# Nanobody variants against a Bacteroidota carrier domain-containing protein

The target was a carrier domain-containing protein from Bacteroidota.

Target sequence: MNENKFIEDFATIFDDTEASELTMDTQFKNLEEWSSLAALGLLAVMEEEYDAELSSKDIEKSETIQDIYNIIKG

Starting nanobody, numbered sequentially along the chain: QLQLVESGGGLVQAGGSLRLSCTASGSTYAMGWFRQGPGKEREFVASILWRSGLSYYADSVKGRFTISRDNAKNTLYLQMNSLKSEDTAVYYCAAFEYMGKYITVDHWGKGTRVTVSS

All structures, and all judgments of stronger, weaker or unchanged binding, were computed rather than measured.

## The binder's CDR3 loop and framework

With K101N applied, the hold on the target was predicted to weaken. Binder K101 had formed a salt bridge with target D9, made a backbone hydrogen bond to target T12 and packed against target T12 and E49, although it lay near the like charge of target K5. Asparagine is shorter and neutral, and may have given up these interactions without offering anything in return. The variant could not be placed reliably, and the starting sequence remained the working design.

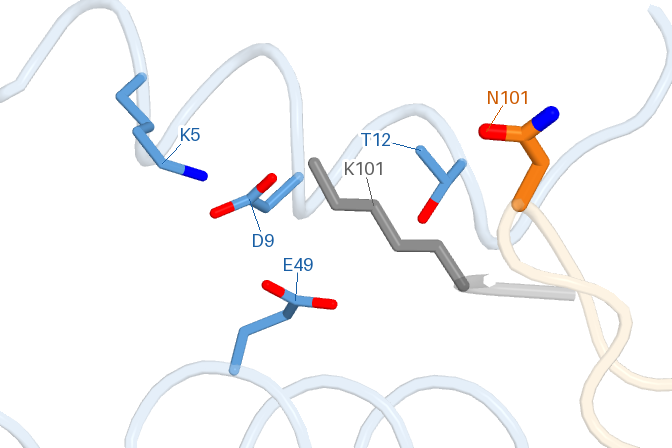
K101N is shown with the old side chain in gray, the new one in orange, and target K5, D9, T12 and E49 in blue. Each close-up shows one of several predicted models, with close polar atoms joined by dashes; the text counts only contacts that most of the models share.

After S47M, the binder was expected to hold the target more loosely than the working design did. The small binder S47 had rested against L40, on a target helix. No dependable complex emerged for methionine, but a plausible reading was that the longer side chain lacked room, however well its hydrophobicity suited leucine.

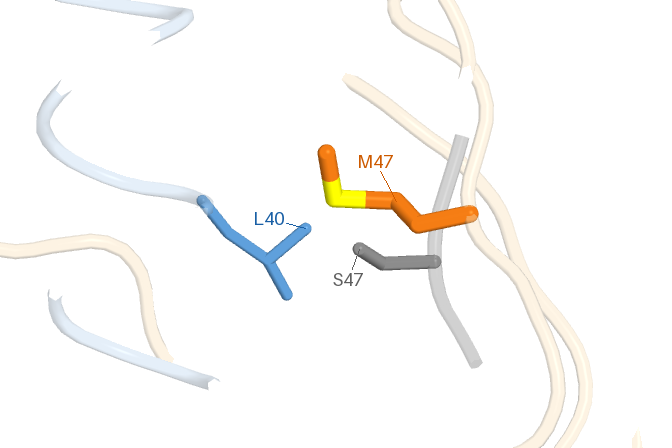
S47M is shown beside target L40.

The modeled complex suggested that L54S/Y98F/Y102H left binding about the same. Binder L54 had packed against target E53, whereas serine only grazed that region. Binder F98 still met target A44 but lost the tyrosine's packing with target V45 and E48 and its hydrogen bond to target E49. Binder H102, like the tyrosine before it, made only glancing contact. A new backbone hydrogen bond between binder Y57 and target S56 may have offset the losses. The mutations were not kept.

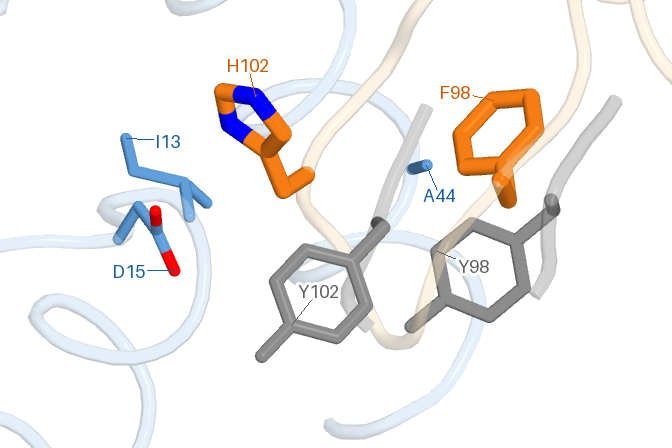
Y98F and Y102H are shown near target I13, D15 and A44, with the old binder laid onto the new pose.

## The CDR2 region, facing target L40 to S56

With L49V/S52D/S55T, predicted affinity decreased. Binder L49 had covered target L40, L43 and A44, binder S52 had hydrogen-bonded to target E47, and binder S55 had made little contact. Valine might have fallen short of the helix, and aspartate might have been repelled by the glutamate. The variant's placement was uncertain, however, and no single mutation could be blamed.

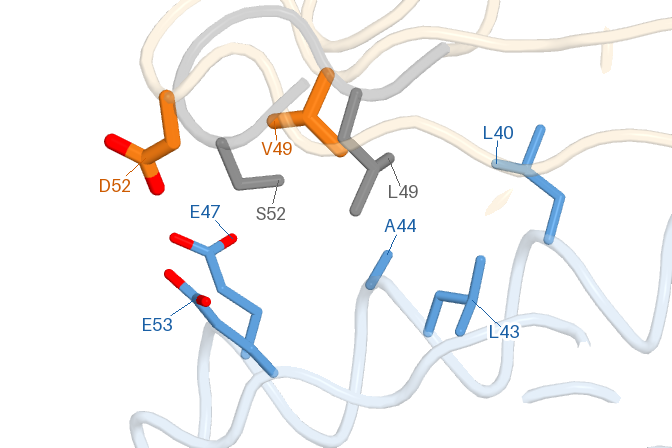
L49V and S52D are shown with target L40, L43, A44, E47 and E53.

The Y56F variant was predicted to be a weaker binder than the working design. Binder Y56 had lain against target S36, A39 and S56. Phenylalanine removed only the hydroxyl, which suggested that a polar ring tip suited this serine-lined site. The contacts did not settle the matter, since the hydroxyl had shown no hydrogen bond and the variant had no well-defined binding mode.

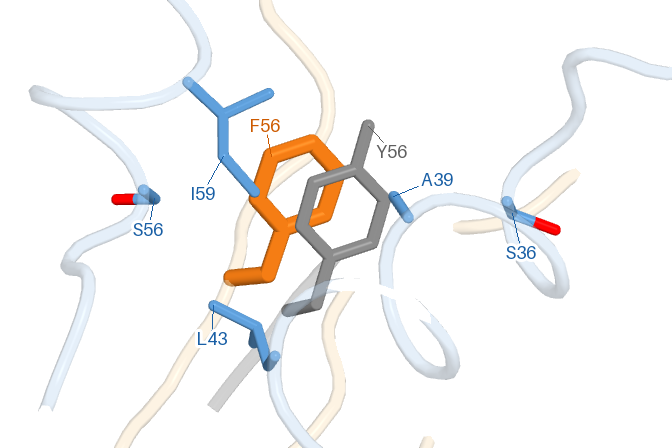
Y56F is shown among target S36, A39, L43, S56 and I59.

In computed binding, the L54W variant was impaired. Binder L54 had leaned on E53, in a target loop. The much larger indole may have been hard to accommodate there, although no trustworthy structure was available to show a clash.

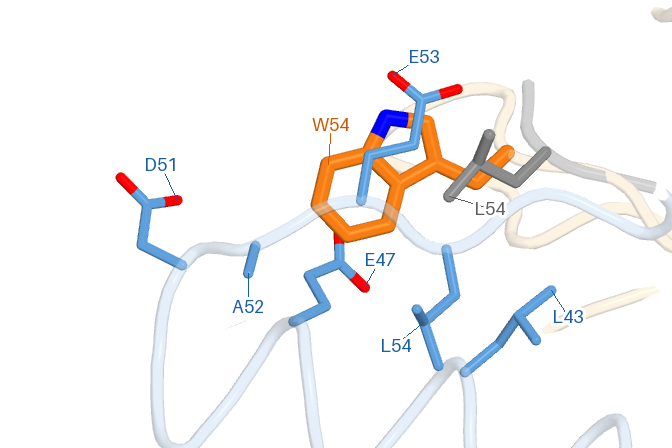
L54W is shown near target L43, E47, E53 and L54.

When L54N was applied, binding was predicted to strengthen. Asparagine kept the packing against target E53 and added a hydrogen bond to the backbone of target L54. An amide of roughly leucine's size apparently suited a loop with an available backbone partner. Elsewhere, binder L49 gained contact with target E47, and binder Y102 packed against and hydrogen-bonded to target D15. This variant became the working design.

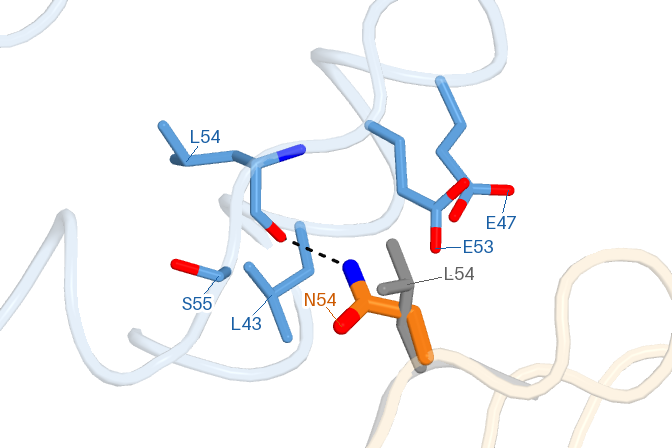
L54N is shown with target L43, E47, E53, L54 and S55.

After S52T, the modeled binder held on far more loosely than the working design. Threonine still touched target E47 but lost the serine's hydrogen bond to it. Binder L49 also lost target A44, and binder Y102 lost target D15. The added methyl group may have turned the hydroxyl away and shifted the wider interface, a reminder that a conservative mutation need not preserve geometry.

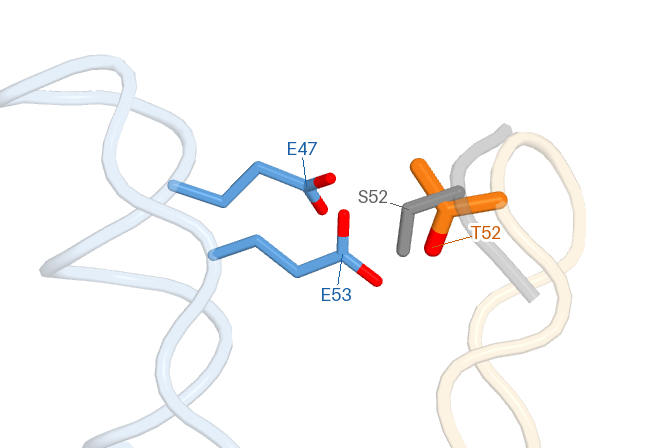
S52T is shown beside target E47 and E53.

## CDR2 and CDR3 around target E47 to E49

Modeling suggested that N54F/E97T/Y98F greatly loosened binding. Phenylalanine could supply neither the hydrogen bond from binder N54 to the backbone of target L54 nor that from binder Y98 to target E49. Binder E97 had made no lasting target contact. A poor fit for large rings at position 54 would agree with L54W, but the mutations were not separated and the new contacts were unresolved.

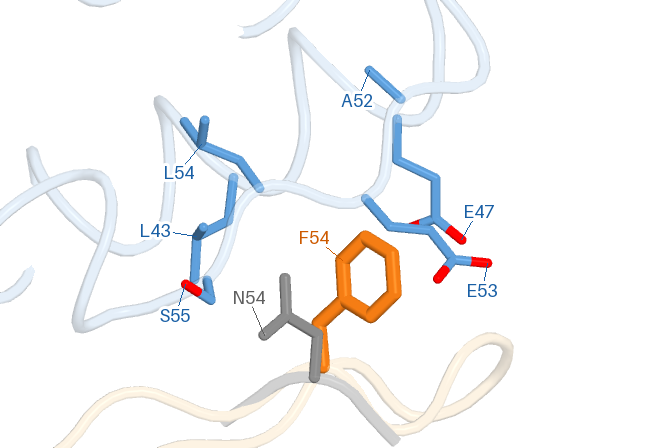
N54F is shown near target L43, E47, E53 and L54.

With S52V, expected affinity fell sharply. Valine has threonine's branched shape and no hydroxyl to offer target E47. Although the complex could not be modeled with confidence, the result supported the inference that binder position 52 needed a small, unbranched hydrogen-bond donor.

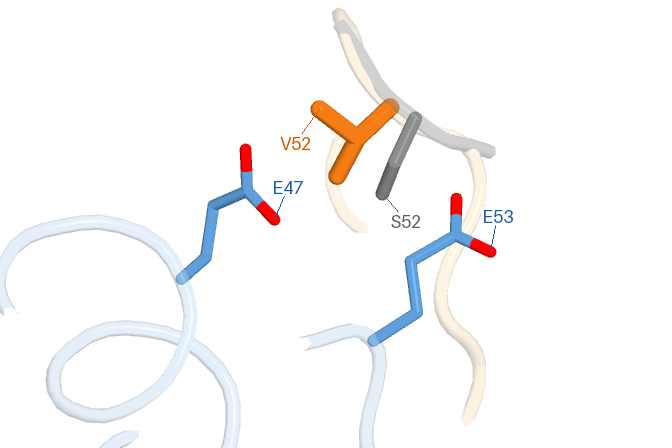
S52V is shown with target E47 and E53.

The L49I/Y98N/Y102K variant was computed to be a far weaker binder than the working design. Binder I49 kept target L43, A44 and E47 but lost L40. Binder N98 hydrogen-bonded to target E48, giving up the ring's packing and the bond to target E49. Binder K102 replaced a hydrogen bond to target D15 with a salt bridge, while binder R51 lost its salt bridges to target E47 and E48, and binder Y29 no longer packed against the latter. Poorer coverage of the helix plausibly outweighed the new polar contacts.

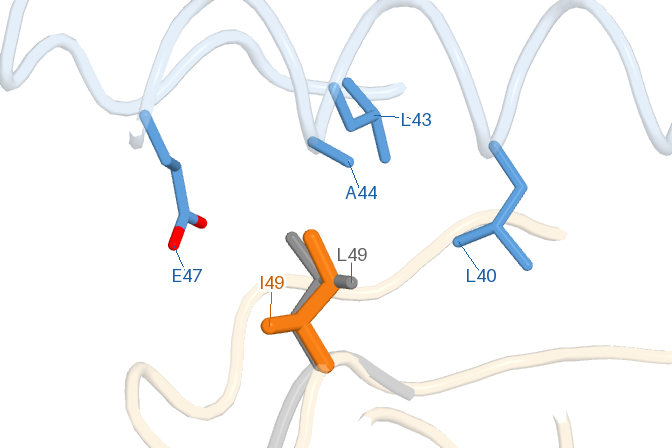
L49I is shown against target L40, L43, A44 and E47.

In predicted binding, the R51S/S52T/Y98F variant was severely impaired. It removed the charge that had paired binder R51 with target E47 and E48, altered the serine bonded to target E47, and deleted the hydroxyl bonded to target E49. No reliable arrangement was found. Because S52T alone had been very costly, the result said little about the arginine itself.

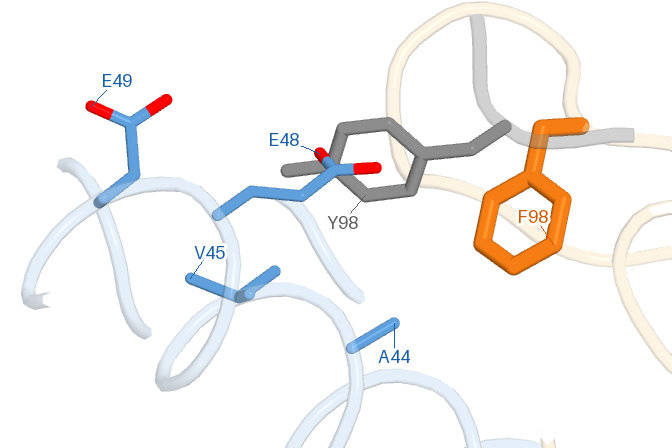
Y98F is shown with target A44, V45, E48 and E49.

## CDR3 beside target T12 to D15

When Y98F/K101G/Y102K was applied, the hold on the target was expected to strengthen. Binder F98 kept its packing against target A44, V45 and E48 without the hydrogen bond to E49. Glycine at binder position 101 only brushed the target, giving up the salt bridge to target D9 but also the like-charge approach to target K5. Binder K102 formed a salt bridge with target D15. Since asparagine had also removed the charge at 101 and fared worse, glycine's small size or backbone freedom may have mattered, though its effect was not isolated. All three mutations entered the working design.

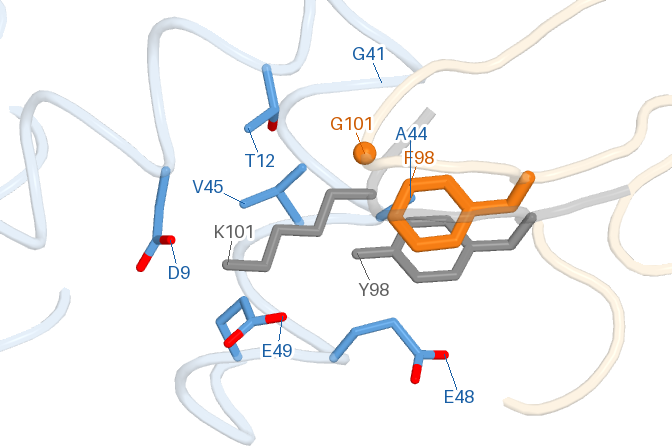
Y98F and K101G are shown near target D9, T12, A44, V45, E48 and E49.

After K102Y, the binder was predicted to hold on more tightly than the working design. The restored tyrosine gave up the salt bridge but spread across target I13, F14 and D15. The backbones of binder G101 and Y102 both hydrogen-bonded to the backbone of target T12, and binder I103 gained target L37. This closer seating apparently outweighed the loss of binder Y29's contacts with target A44 and E48, and of binder F98's with target V45. The mutation was carried forward.

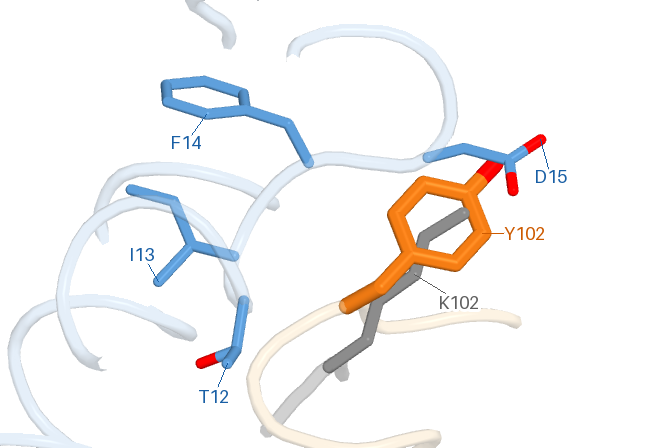
K102Y is shown with target T12, I13, F14 and D15.

The modeled complex suggested that Y102F left binding essentially unchanged. Phenylalanine retained the backbone hydrogen bond with target T12 and the packing against target I13, F14 and D15. The ring therefore seemed to matter more than its hydroxyl. The working design kept tyrosine.

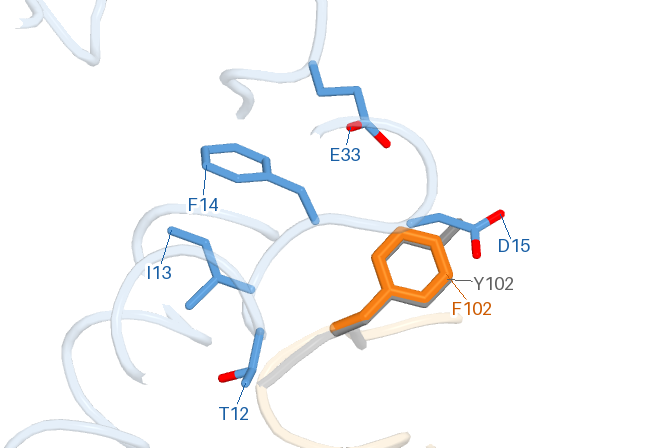
Y102F is shown near target T12, I13, F14, D15 and E33.

## The hydrophobic surface around target L40

With L49F, computed affinity dropped steeply. Phenylalanine touched target L40, L43 and A44, just as leucine had, while binder Y56 exchanged contact with target S36 for target L43. The larger ring may have displaced its surroundings, but the contacts alone did not explain so large a loss.

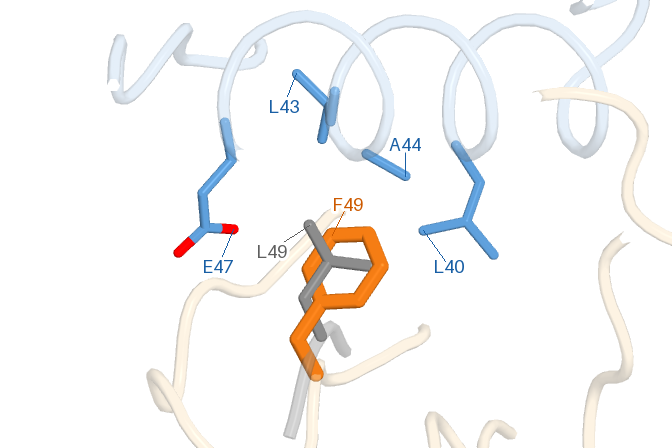
L49F is shown against target L40, L43, A44 and E47.

The I103T variant was a weaker predicted binder than the working design. Binder I103 had packed against target L37, L40 and G41, whereas threonine merely skimmed target I13 and L37. The smaller, more polar side chain probably left this hydrophobic patch poorly covered, and an added contact between binder L49 and target E47 did not compensate.

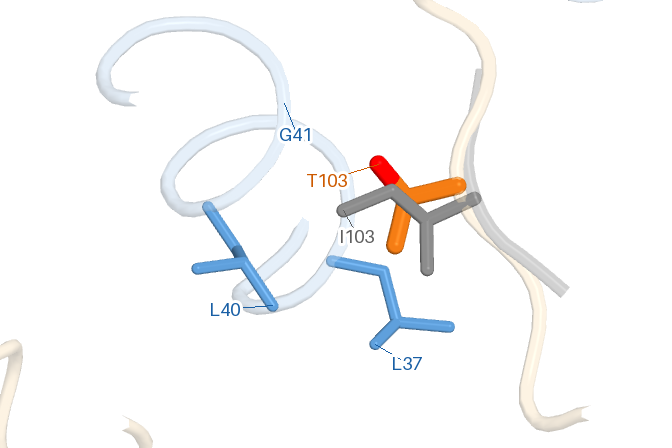
I103T is shown with target L37, L40 and G41.

In modeled binding, the S47I variant was greatly impaired. Isoleucine put a branched side chain where binder S47 had met target L40, and no convincing complex resulted. Together with S47M, this suggested that space at the site was tight.

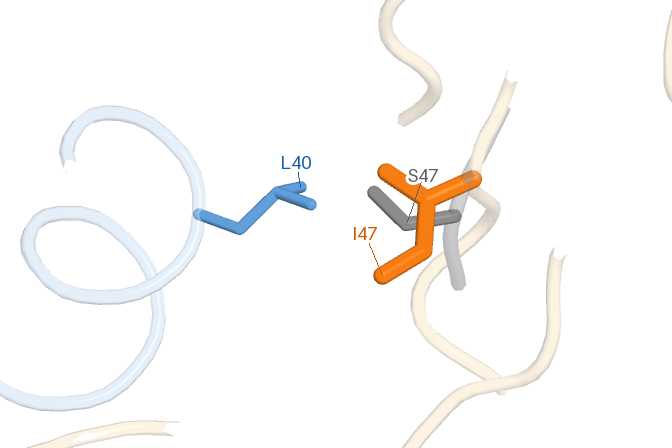
S47I is shown beside target L40.

## The interface as a whole

The best design overall carried L54N/Y98F/K101G. It was predicted to bind far better than the starting nanobody, and its interface was modeled with confidence.

Final sequence: QLQLVESGGGLVQAGGSLRLSCTASGSTYAMGWFRQGPGKEREFVASILWRSGNSYYADSVKGRFTISRDNAKNTLYLQMNSLKSEDTAVYYCAAFEFMGGYITVDHWGKGTRVTVSS

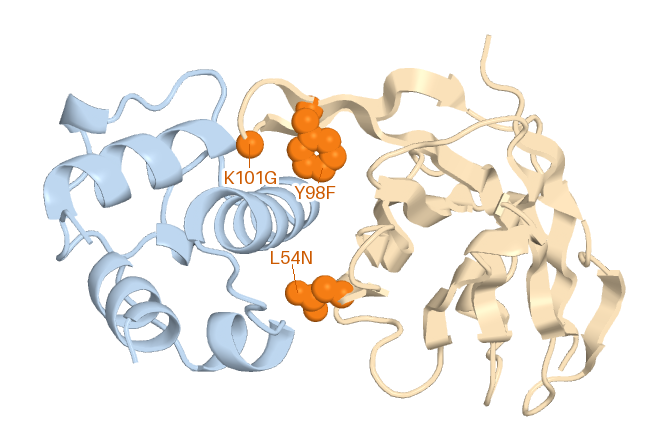
The whole final complex is shown with the target in pale blue, the binder in pale orange and the side chains that differ from the start as orange spheres.

The predictions favored close hydrophobic coverage of the target's helical surface from S36 to A44, supplied by binder F34, F44, L49, Y56, F96, F98 and I103. Shape appeared to matter as much as hydrophobicity, with a small serine preferred at binder position 47, leucine at 49, tyrosine at 56 and isoleucine at 103.

Around that core, they favored compact hydrogen-bonding side chains: binder S52 for target E47, and binder N54 for the backbone of target L54. In CDR3 they favored G101 together with F98, and either tyrosine or phenylalanine at 102, an arrangement that paired the loop's backbone with target T12 and laid a ring across target I13 to D15.

They disfavored added bulk at binder positions 47 and 49, branching at 52, large rings at 54 and a small polar residue at 103. At 102, broad aromatic packing was preferred even to a salt bridge.